A nanobody against 6-carboxytetrahydropterin synthase

The surface that this nanobody covered on Clostridium 6-carboxytetrahydropterin synthase was largely helical, a patch of nonpolar side chains bordered by polar and charged ones, with a loop alongside. Every structure and outcome described here was computed, and none was measured.

Target sequence: MECSYKFKFYINARHSVNLGGNQSDIHPHTWETVIYIAVKSQNYINFTKMEKMLEAYFHQYERKYLNDLKCFKESIPTMENIGRKIFVDISNVLESNNLILNSIEISENPTRTYIIKK

Starting nanobody: QVQLVESGGGLVQAGGSLRLSCAASGRDVEYGPTGWFRQAPGKEREFVAAINQFLGRTYYADSVKGRFTISRDNAKNTVYLQMNSLKPEDTAVYYCAASEDIATSLKRPEDADYWGQGTQVTVSS

Here is the predicted structure of the unmutated complex.
């Protein structure tokens, strides 16, 4: 039996993406991000500390124009690229704390979700 | 709006010690990376040390490992660089740096979004 904890965070930000070789207009999104952290048998999880770390992580994007961030200078902040950045960063944090990121989900709307699994 | 202010530089004899301070305003040193770079005359700015609380890690250039220690005081929103066993080659302007990317190690100058004014450290033989 495999168990995971699910965490949900929202990113309210603006971005522009490439449409046929040209940049789109700046437009806002509320991205819903879901993080699944594996429960290894008998590991202790300090949920208060972990939630504060994750909140601080997602706050860095809040109310930003994502294309201006250095992390997106060479990678246009599409939903997929935002998701990849989050996956790498959260994986690194969790590994530093002996935890494993199973997957993340990111969506711009209720219909379509981009999923990254380990 | 983010400001980094270095202090604690000066003249010291080889083998001596100095402690540099970087007082931050407009961001919390607890949640993001803060570090030190240095630039000697005629040379490029080089990495010295960084602390990233989000990653739970500290980083040091090979040339300073074992002699320099980076630390933070969250109550004062300040990062310190304790420099022991100083050598003449440590002579440089030392710059505090910080990044908006809370997940970076802050090892390269291009990783920094904010810089302090610099403080001179001179190590005489």
């Amino acid at each position: 039996m495999e168990c995971s904890y699910k965490f949900k965070f929202y990113i309210n930000a603006r971005h522009s993406v490439n449409l046929g070789g040209n940049q789109s207009d700046i437009h806002p999104h509320t991205w819903e991000t879901v993080i699944y952290i594996a429960v290894k048998s008998q590991n202790y999880i300090n949920f208060t500390k972990m939630e504060k770390m994750l909140e601080a992580y997602f706050h860095q994007y809040e109310r930003k124009y994502l294309n201006d961030l250095k992390c997106f200078k060479e990678s246009i902040p599409t939903m997929e690229n935002i998701g990849r950045k989050i996956f790498v960063d959260i994986s690194n944090v969790l590994e530093s704390n002996n935890l494993i990121l199973n997957s993340i989900e990111i969506s711009e709307n209720p219909t379509r979700t981009y999923i990254i699994k380990k | 709006q983010v400001q980094l202010v270095e202090s604690g530089g000066g003249l010291v004899q080889a083998g001596g010690s100095l402690r540099l301070s970087c007082a931050a305003s407009g961001r919390d040193v607890e949640y993001g990376p803060t570090g030190w770079f240095r630039q000697a005359p005629g040379k490029e700015r080089e990495f010295v040390a960084a602390i990233n609380q989000f990653l739970g890690r500290t980083y040091y250039a090979d040339s300073v490992k074992g002699r320099f220690t980076i630390s933070r005081d969250n109550a004062k929103n300040t990062v310190y660089l304790q420099m022991n066993s100083l050598k003449p080659e440590d002579t440089a302007v030392y710059y505090c740096a910080a990044s908006e990317d809370i997940a970076t190690s802050l090892k390269r100058p291009e990783d920094a979004d904010y810089w302090g004014q610099g403080t001179q450290v001179t190590v005489s033989s």

In the starting model, Phe54 of the binder's CDR2 lay against target Met53, Tyr57 and Val93, while binder Leu55 and Arg57 hydrogen bonded to target Ser96. From CDR3, Ile102 rested on target Tyr57 and Gln60, and acidic side chains paired with target Lys64, Lys70 and Lys85. Each trial altered the best design so far, the incumbent, and was judged against it.

The first trial was Tyr31Lys/Asp113Ile. Tyr31 in CDR1 had rested on target Ala56, and Asp113 in CDR3 had formed a salt bridge with target Lys70. The pair was predicted to weaken binding and was dropped. No reliable binding geometry emerged. Losing either the aromatic contact or the charge pair could have been responsible.

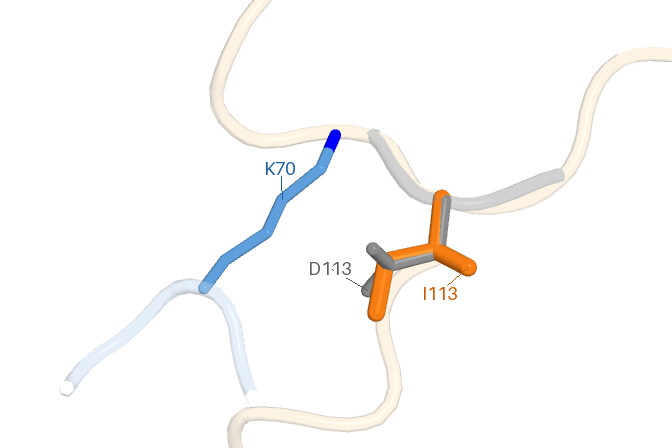
Asp113Ile beside target Lys70, superimposed on the earlier pose, with the old side chain gray, the new one orange and the target blue. The close-ups each come from a single predicted structure, whose polar contacts are dashed; the text follows the consensus of the predictions, so the two can differ.

The second trial, Ala103Ser, added a hydroxyl to a CDR3 methyl group that lay against target Asp89. Predicted binding weakened, and alanine stayed. The variant could not be placed with certainty, but a hydroxyl in a close contact may have had to shed water without gaining a good hydrogen bond.

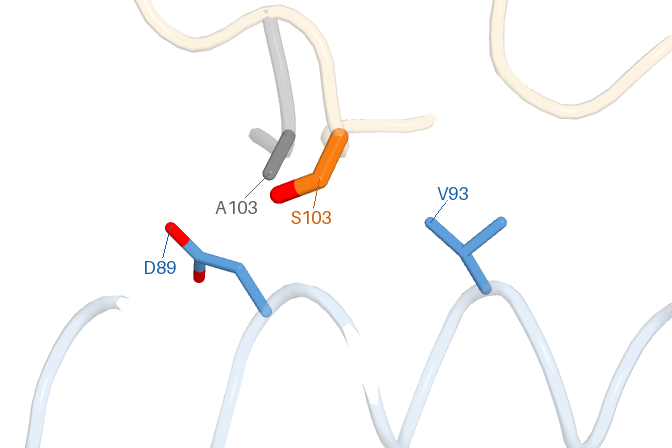
Ala103Ser with target Asp89 and Val93.

Tyr31Gly/Asp101Tyr followed, removing the ring that touched target Ala56 and replacing a CDR3 carboxylate that paired with target Lys85 while sitting near the like charge of target Asp89. The changes were predicted to weaken binding and were discarded. The complex was too uncertain to show new contacts. Any relief from repulsion was presumably outweighed by the lost salt bridge, the added bulk or the missing CDR1 ring.

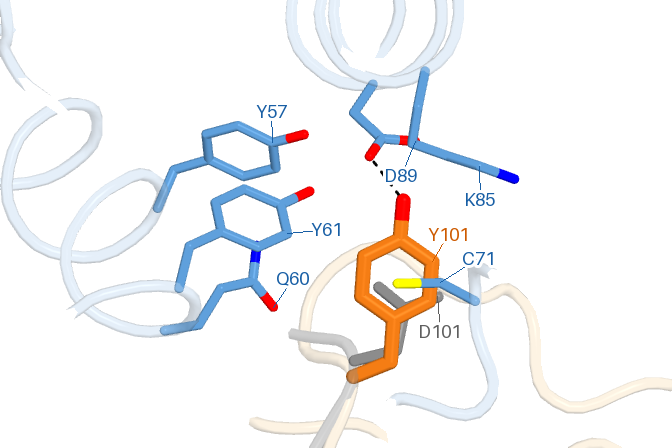
Asp101Tyr among target residues including Tyr57, Lys85 and Asp89.

In the fourth trial, Ala103His put an imidazole ring where the methyl group had met target Asp89. The prediction was for weaker binding, so the starting design remained the incumbent. There was no dependable pose to inspect. Taken with serine, histidine suggested a site that preferred something both small and nonpolar.

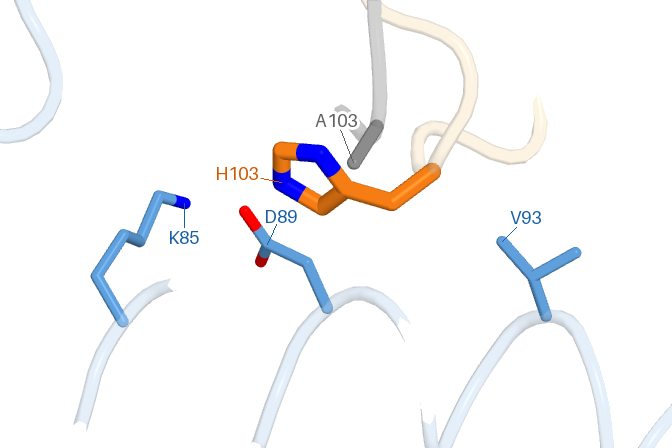
Ala103His with target Lys85, Asp89 and Val93.

Next, Tyr31Trp/Asp113Asn enlarged the ring on target Ala56 and neutralized the partner of target Lys70. This combination was predicted to strengthen binding and became the incumbent. Trp31 still lay on Ala56 and Asn113 on Lys70, although the salt bridge was gone, as was a backbone hydrogen bond from binder Ala112 to that lysine. The charge pair was evidently dispensable here. A broader aromatic face may have helped, but neither change was tested alone.

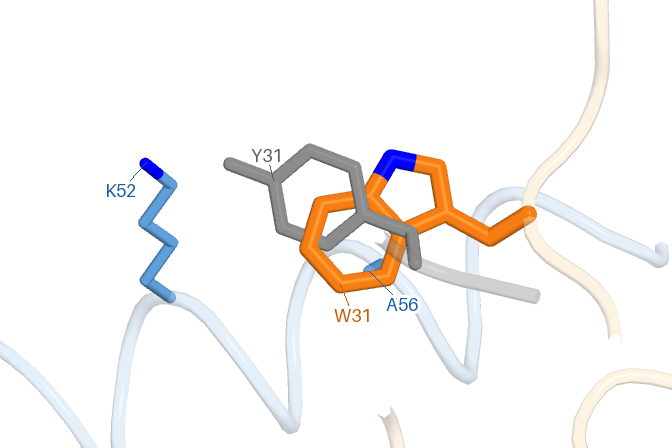
Tyr31Trp with target Lys52 and Ala56.

The sixth trial made two changes in CDR2, Phe54Trp/Gly56Ser. Phe54 had contacted target Met53, Tyr57 and Val93, whereas Gly56 had no lasting partner. Binding was predicted to strengthen greatly, and both changes were carried forward. Trp54 kept the old contacts, reached target Asp89 and Ile90, and hydrogen bonded to the backbone of Met53. An indole offers more surface than a phenyl ring, along with an NH donor, which made it the likelier cause. Ser56 made no persistent contact, though an effect on the loop could not be excluded.

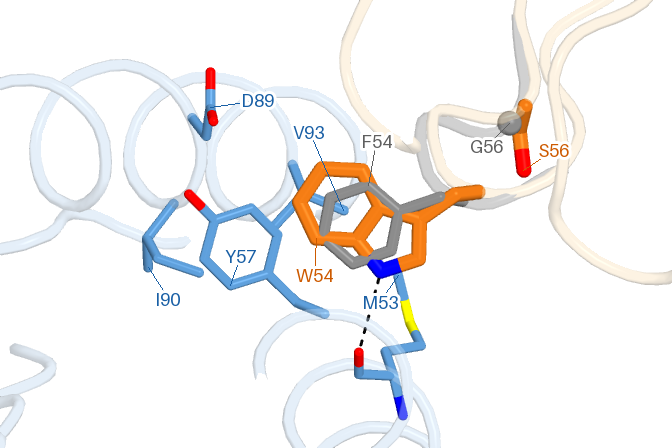
Phe54Trp/Gly56Ser with target Met53, Tyr57, Asp89, Ile90 and Val93.

Arg57Ala/Asp101Glu came next. In the incumbent, binder Arg57 hydrogen bonded to target Ser96 and the backbone of Asn92, and Asp101 paired with target Lys85. The variant was set aside, its predicted binding much weakened. Ala57 had no steady partner, and Glu101 left Lys85 for the target loop at Leu69, Lys70 and Cys71, bonding to its backbone. Binder Leu55 also lost its hold on Asn92 and Ser96, and Asn113 its contact with Lys70. An extra methylene may have redirected the carboxylate, although removing the arginine could also have done the damage.

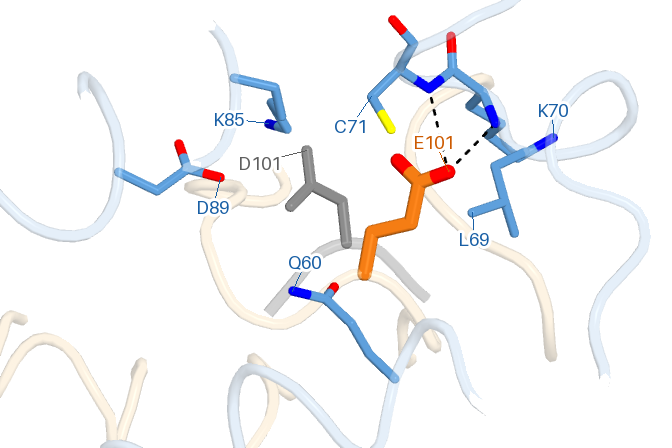
Asp101Glu with target residues including Leu69, Lys70, Cys71 and Lys85.

The eighth trial, Asn113Trp, exchanged the small amide lying against target Lys70 for an indole. It was predicted to weaken binding sharply and was not kept. The nanobody had no well-defined placement. Aromatic rings can pair favorably with lysine, but this one may have been too large for the space beside the target loop.

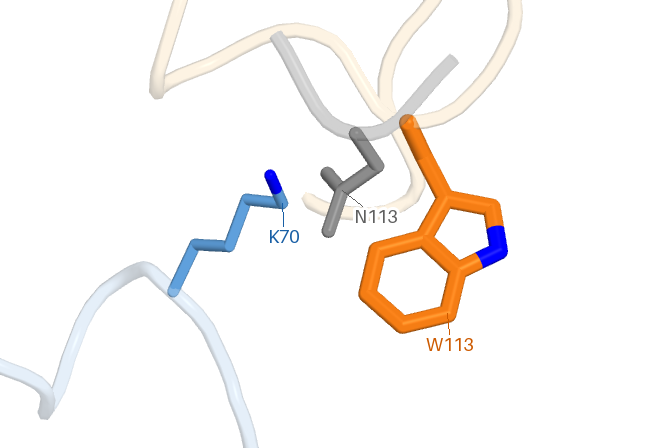
Asn113Trp beside target Lys70.

Trp54Ile/Ala112Gln then replaced the indole spanning the target's nonpolar patch, together with a CDR3 alanine whose backbone bond to target Lys70 had reappeared in the incumbent. A large weakening was predicted, and the incumbent stood. No trustworthy contacts could be read. Isoleucine has neither the reach nor the donor of tryptophan, a plausible cause, though the glutamine may have contributed.

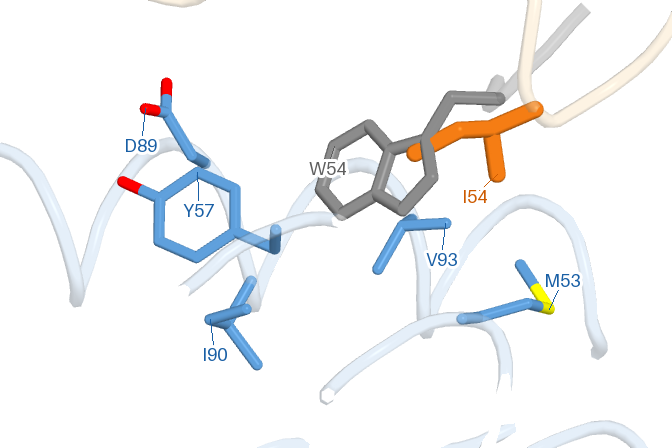
Trp54Ile, superimposed on the earlier pose, with target Met53, Tyr57, Asp89, Ile90 and Val93.

In the tenth trial, Asn113Phe put a phenyl ring in place of the amide touching target Lys70. Predicted binding weakened greatly, and asparagine was retained. Phe113 still lay against the lysine, so the contacts did not explain the loss. Together with the earlier variants, it suggested that a compact polar group suited this position better than a hydrophobic one.

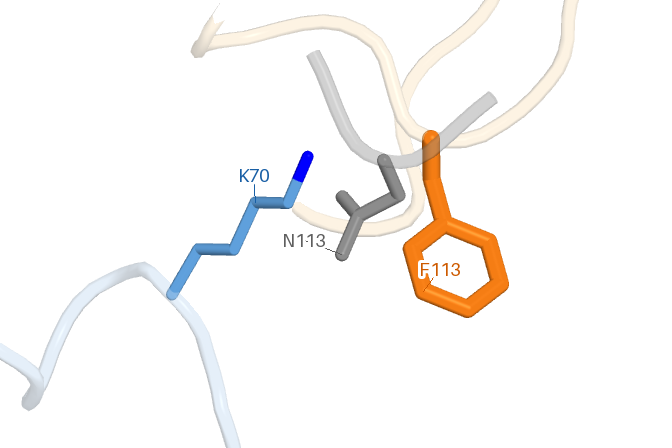
Asn113Phe beside target Lys70.

The eleventh trial, Asp101Gly/Ala103Val, removed the carboxylate paired with target Lys85 and enlarged the side chain against target Asp89. These changes were predicted to weaken binding severely and were rejected. With no credible pose, the cause could only be inferred: glycine gave up the salt bridge and may have loosened CDR3, while branched valine may have crowded the helix.

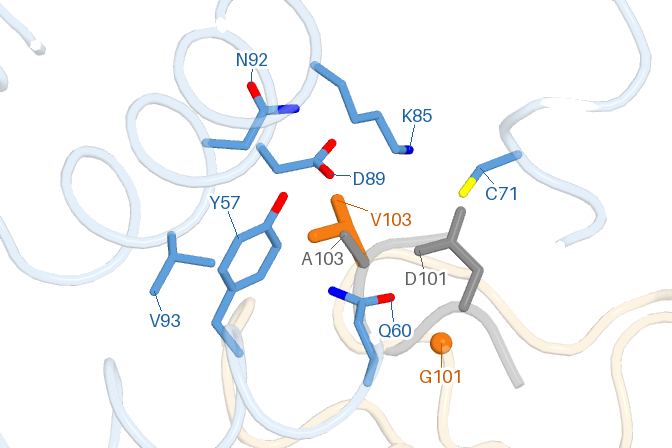
Asp101Gly/Ala103Val with target residues including Lys85, Asp89 and Val93.

Gly32His then added a side chain at a CDR1 position that had no regular contact with the target. The change was predicted to strengthen binding and joined the incumbent. His32 made no steady contact either, but binder Asp28 gained a hydrogen bond to target His59. The benefit was probably indirect, since replacing a flexible glycine can bias a loop toward a shape that brings its other residues within reach.

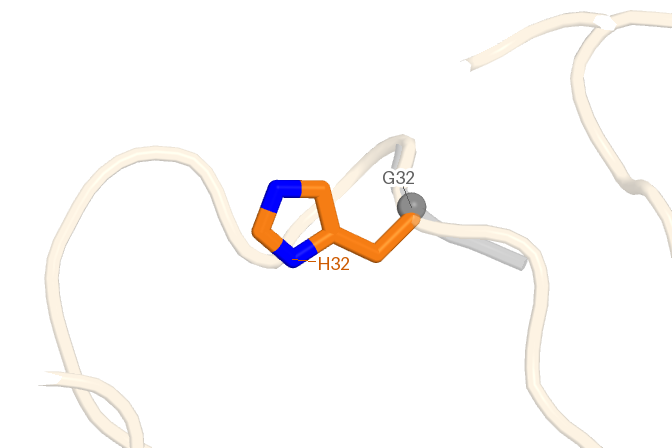
Gly32His, with no target residue near enough to be drawn.

The thirteenth trial was Glu100Pro. This CDR3 glutamate had paired with target Lys64 at the start, but by now only grazed target Gln60. Much weaker binding was predicted, and glutamate stayed. Pro100 brushed Gln60 just as lightly, so the contacts offered no explanation. Proline restricts the backbone and lacks an amide hydrogen, which may have disturbed the loop that presented Asp101 and Ile102.

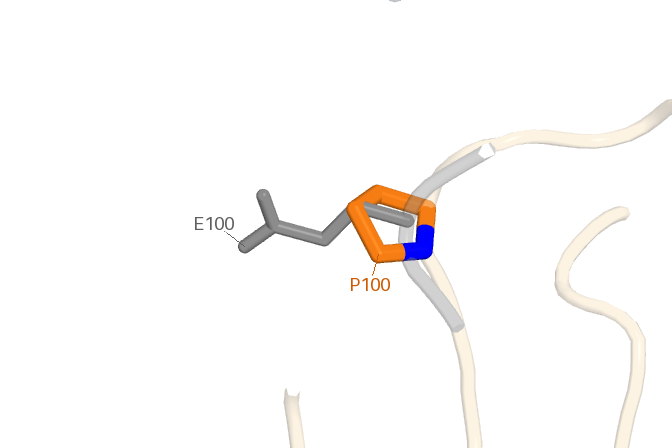
Glu100Pro, with no target residue close enough to appear.

Trp54Leu/Asn113Gly replaced both the indole bonded to target Met53 and the amide against target Lys70. The pair was predicted to weaken binding substantially and was dropped. Leu54 touched target Met53, Tyr57 and Val93, but no longer reached Asp89 or Ile90 and made no hydrogen bond. Gly113 scarcely met Lys70, and binder Asp28 lost its bond to target His59. Sparser contact at either changed position could have accounted for the result.

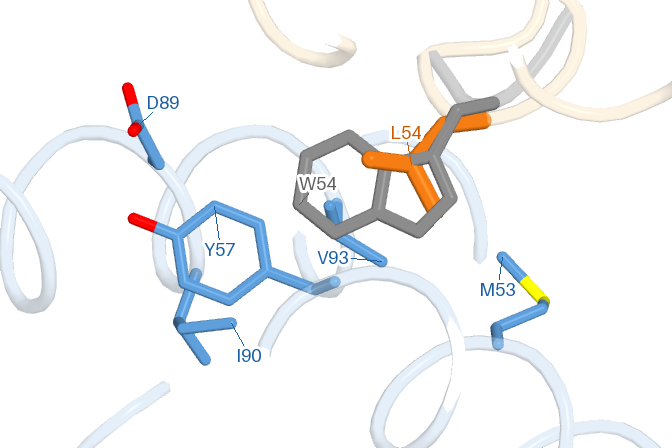
Trp54Leu with target Met53, Tyr57, Asp89, Ile90 and Val93.

The fifteenth trial was Leu55Ser/Arg57Ile. Leu55 had lain on target Asn92 and Val93 with its backbone bonded to Ser96, while binder Arg57 now only skimmed Asn92 and Ser96. Binding was predicted to weaken, and neither change was kept. Ser55 retained the backbone bond and the Val93 contact but lost Asn92, Ile57 found no stable partner, and the bond from binder Asp28 to target His59 disappeared. Reduced coverage of this helix was a likely cause, though the two changes could not be separated.

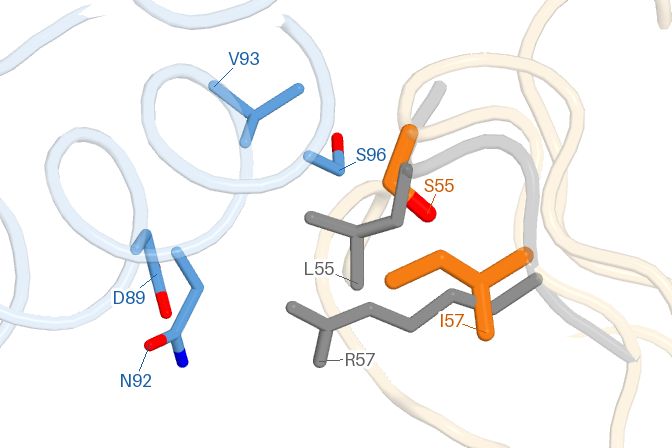
Leu55Ser/Arg57Ile with target Asp89, Asn92, Val93 and Ser96.

The best design overall carried Tyr31Trp/Gly32His/Phe54Trp/Gly56Ser/Asp113Asn. It was predicted to bind far more strongly than the starting nanobody, through an interface that was well defined in the model.

Final nanobody: QVQLVESGGGLVQAGGSLRLSCAASGRDVEWHPTGWFRQAPGKEREFVAAINQWLSRTYYADSVKGRFTISRDNAKNTVYLQMNSLKPEDTAVYYCAASEDIATSLKRPEDANYWGQGTQVTVSS

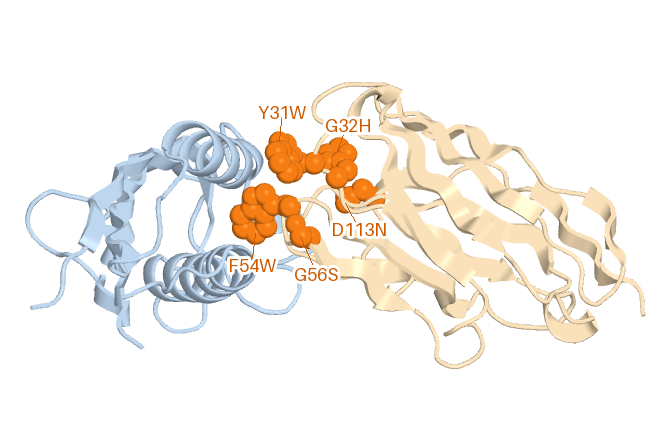
The whole final complex, with the target pale blue, the binder pale orange and side chains that differ from the start as orange spheres.

The predictions favored a binder built around tryptophan at position 54, broad enough to cover target Met53, Tyr57, Ile90 and Val93 and able to donate a hydrogen bond to the backbone. Around it they favored an aromatic ring at 31 on target Met53 and Ala56, leucine at 55 on Asn92 and Val93, and a short acidic side chain at 101 facing Lys85, although all these preferences came from paired changes. Single changes supported a small nonpolar alanine at 103, a compact polar residue at 113, and histidine over glycine at 32, outside the direct contact. Binder Ile102 on target Tyr57 and Gln60, and the backbone of binder Glu110 on target Lys70, also carried the interface but were never varied.

The predictions argued against larger or polar side chains at 103, aromatic bulk at 113 and proline at 100. Less directly, they disfavored aliphatic substitutes for Trp54 and the loss of Arg57, Asp101 or the ring at 31. Extra bulk appeared useful over the nonpolar patch between the target's helices, and costly beside its Lys70 loop.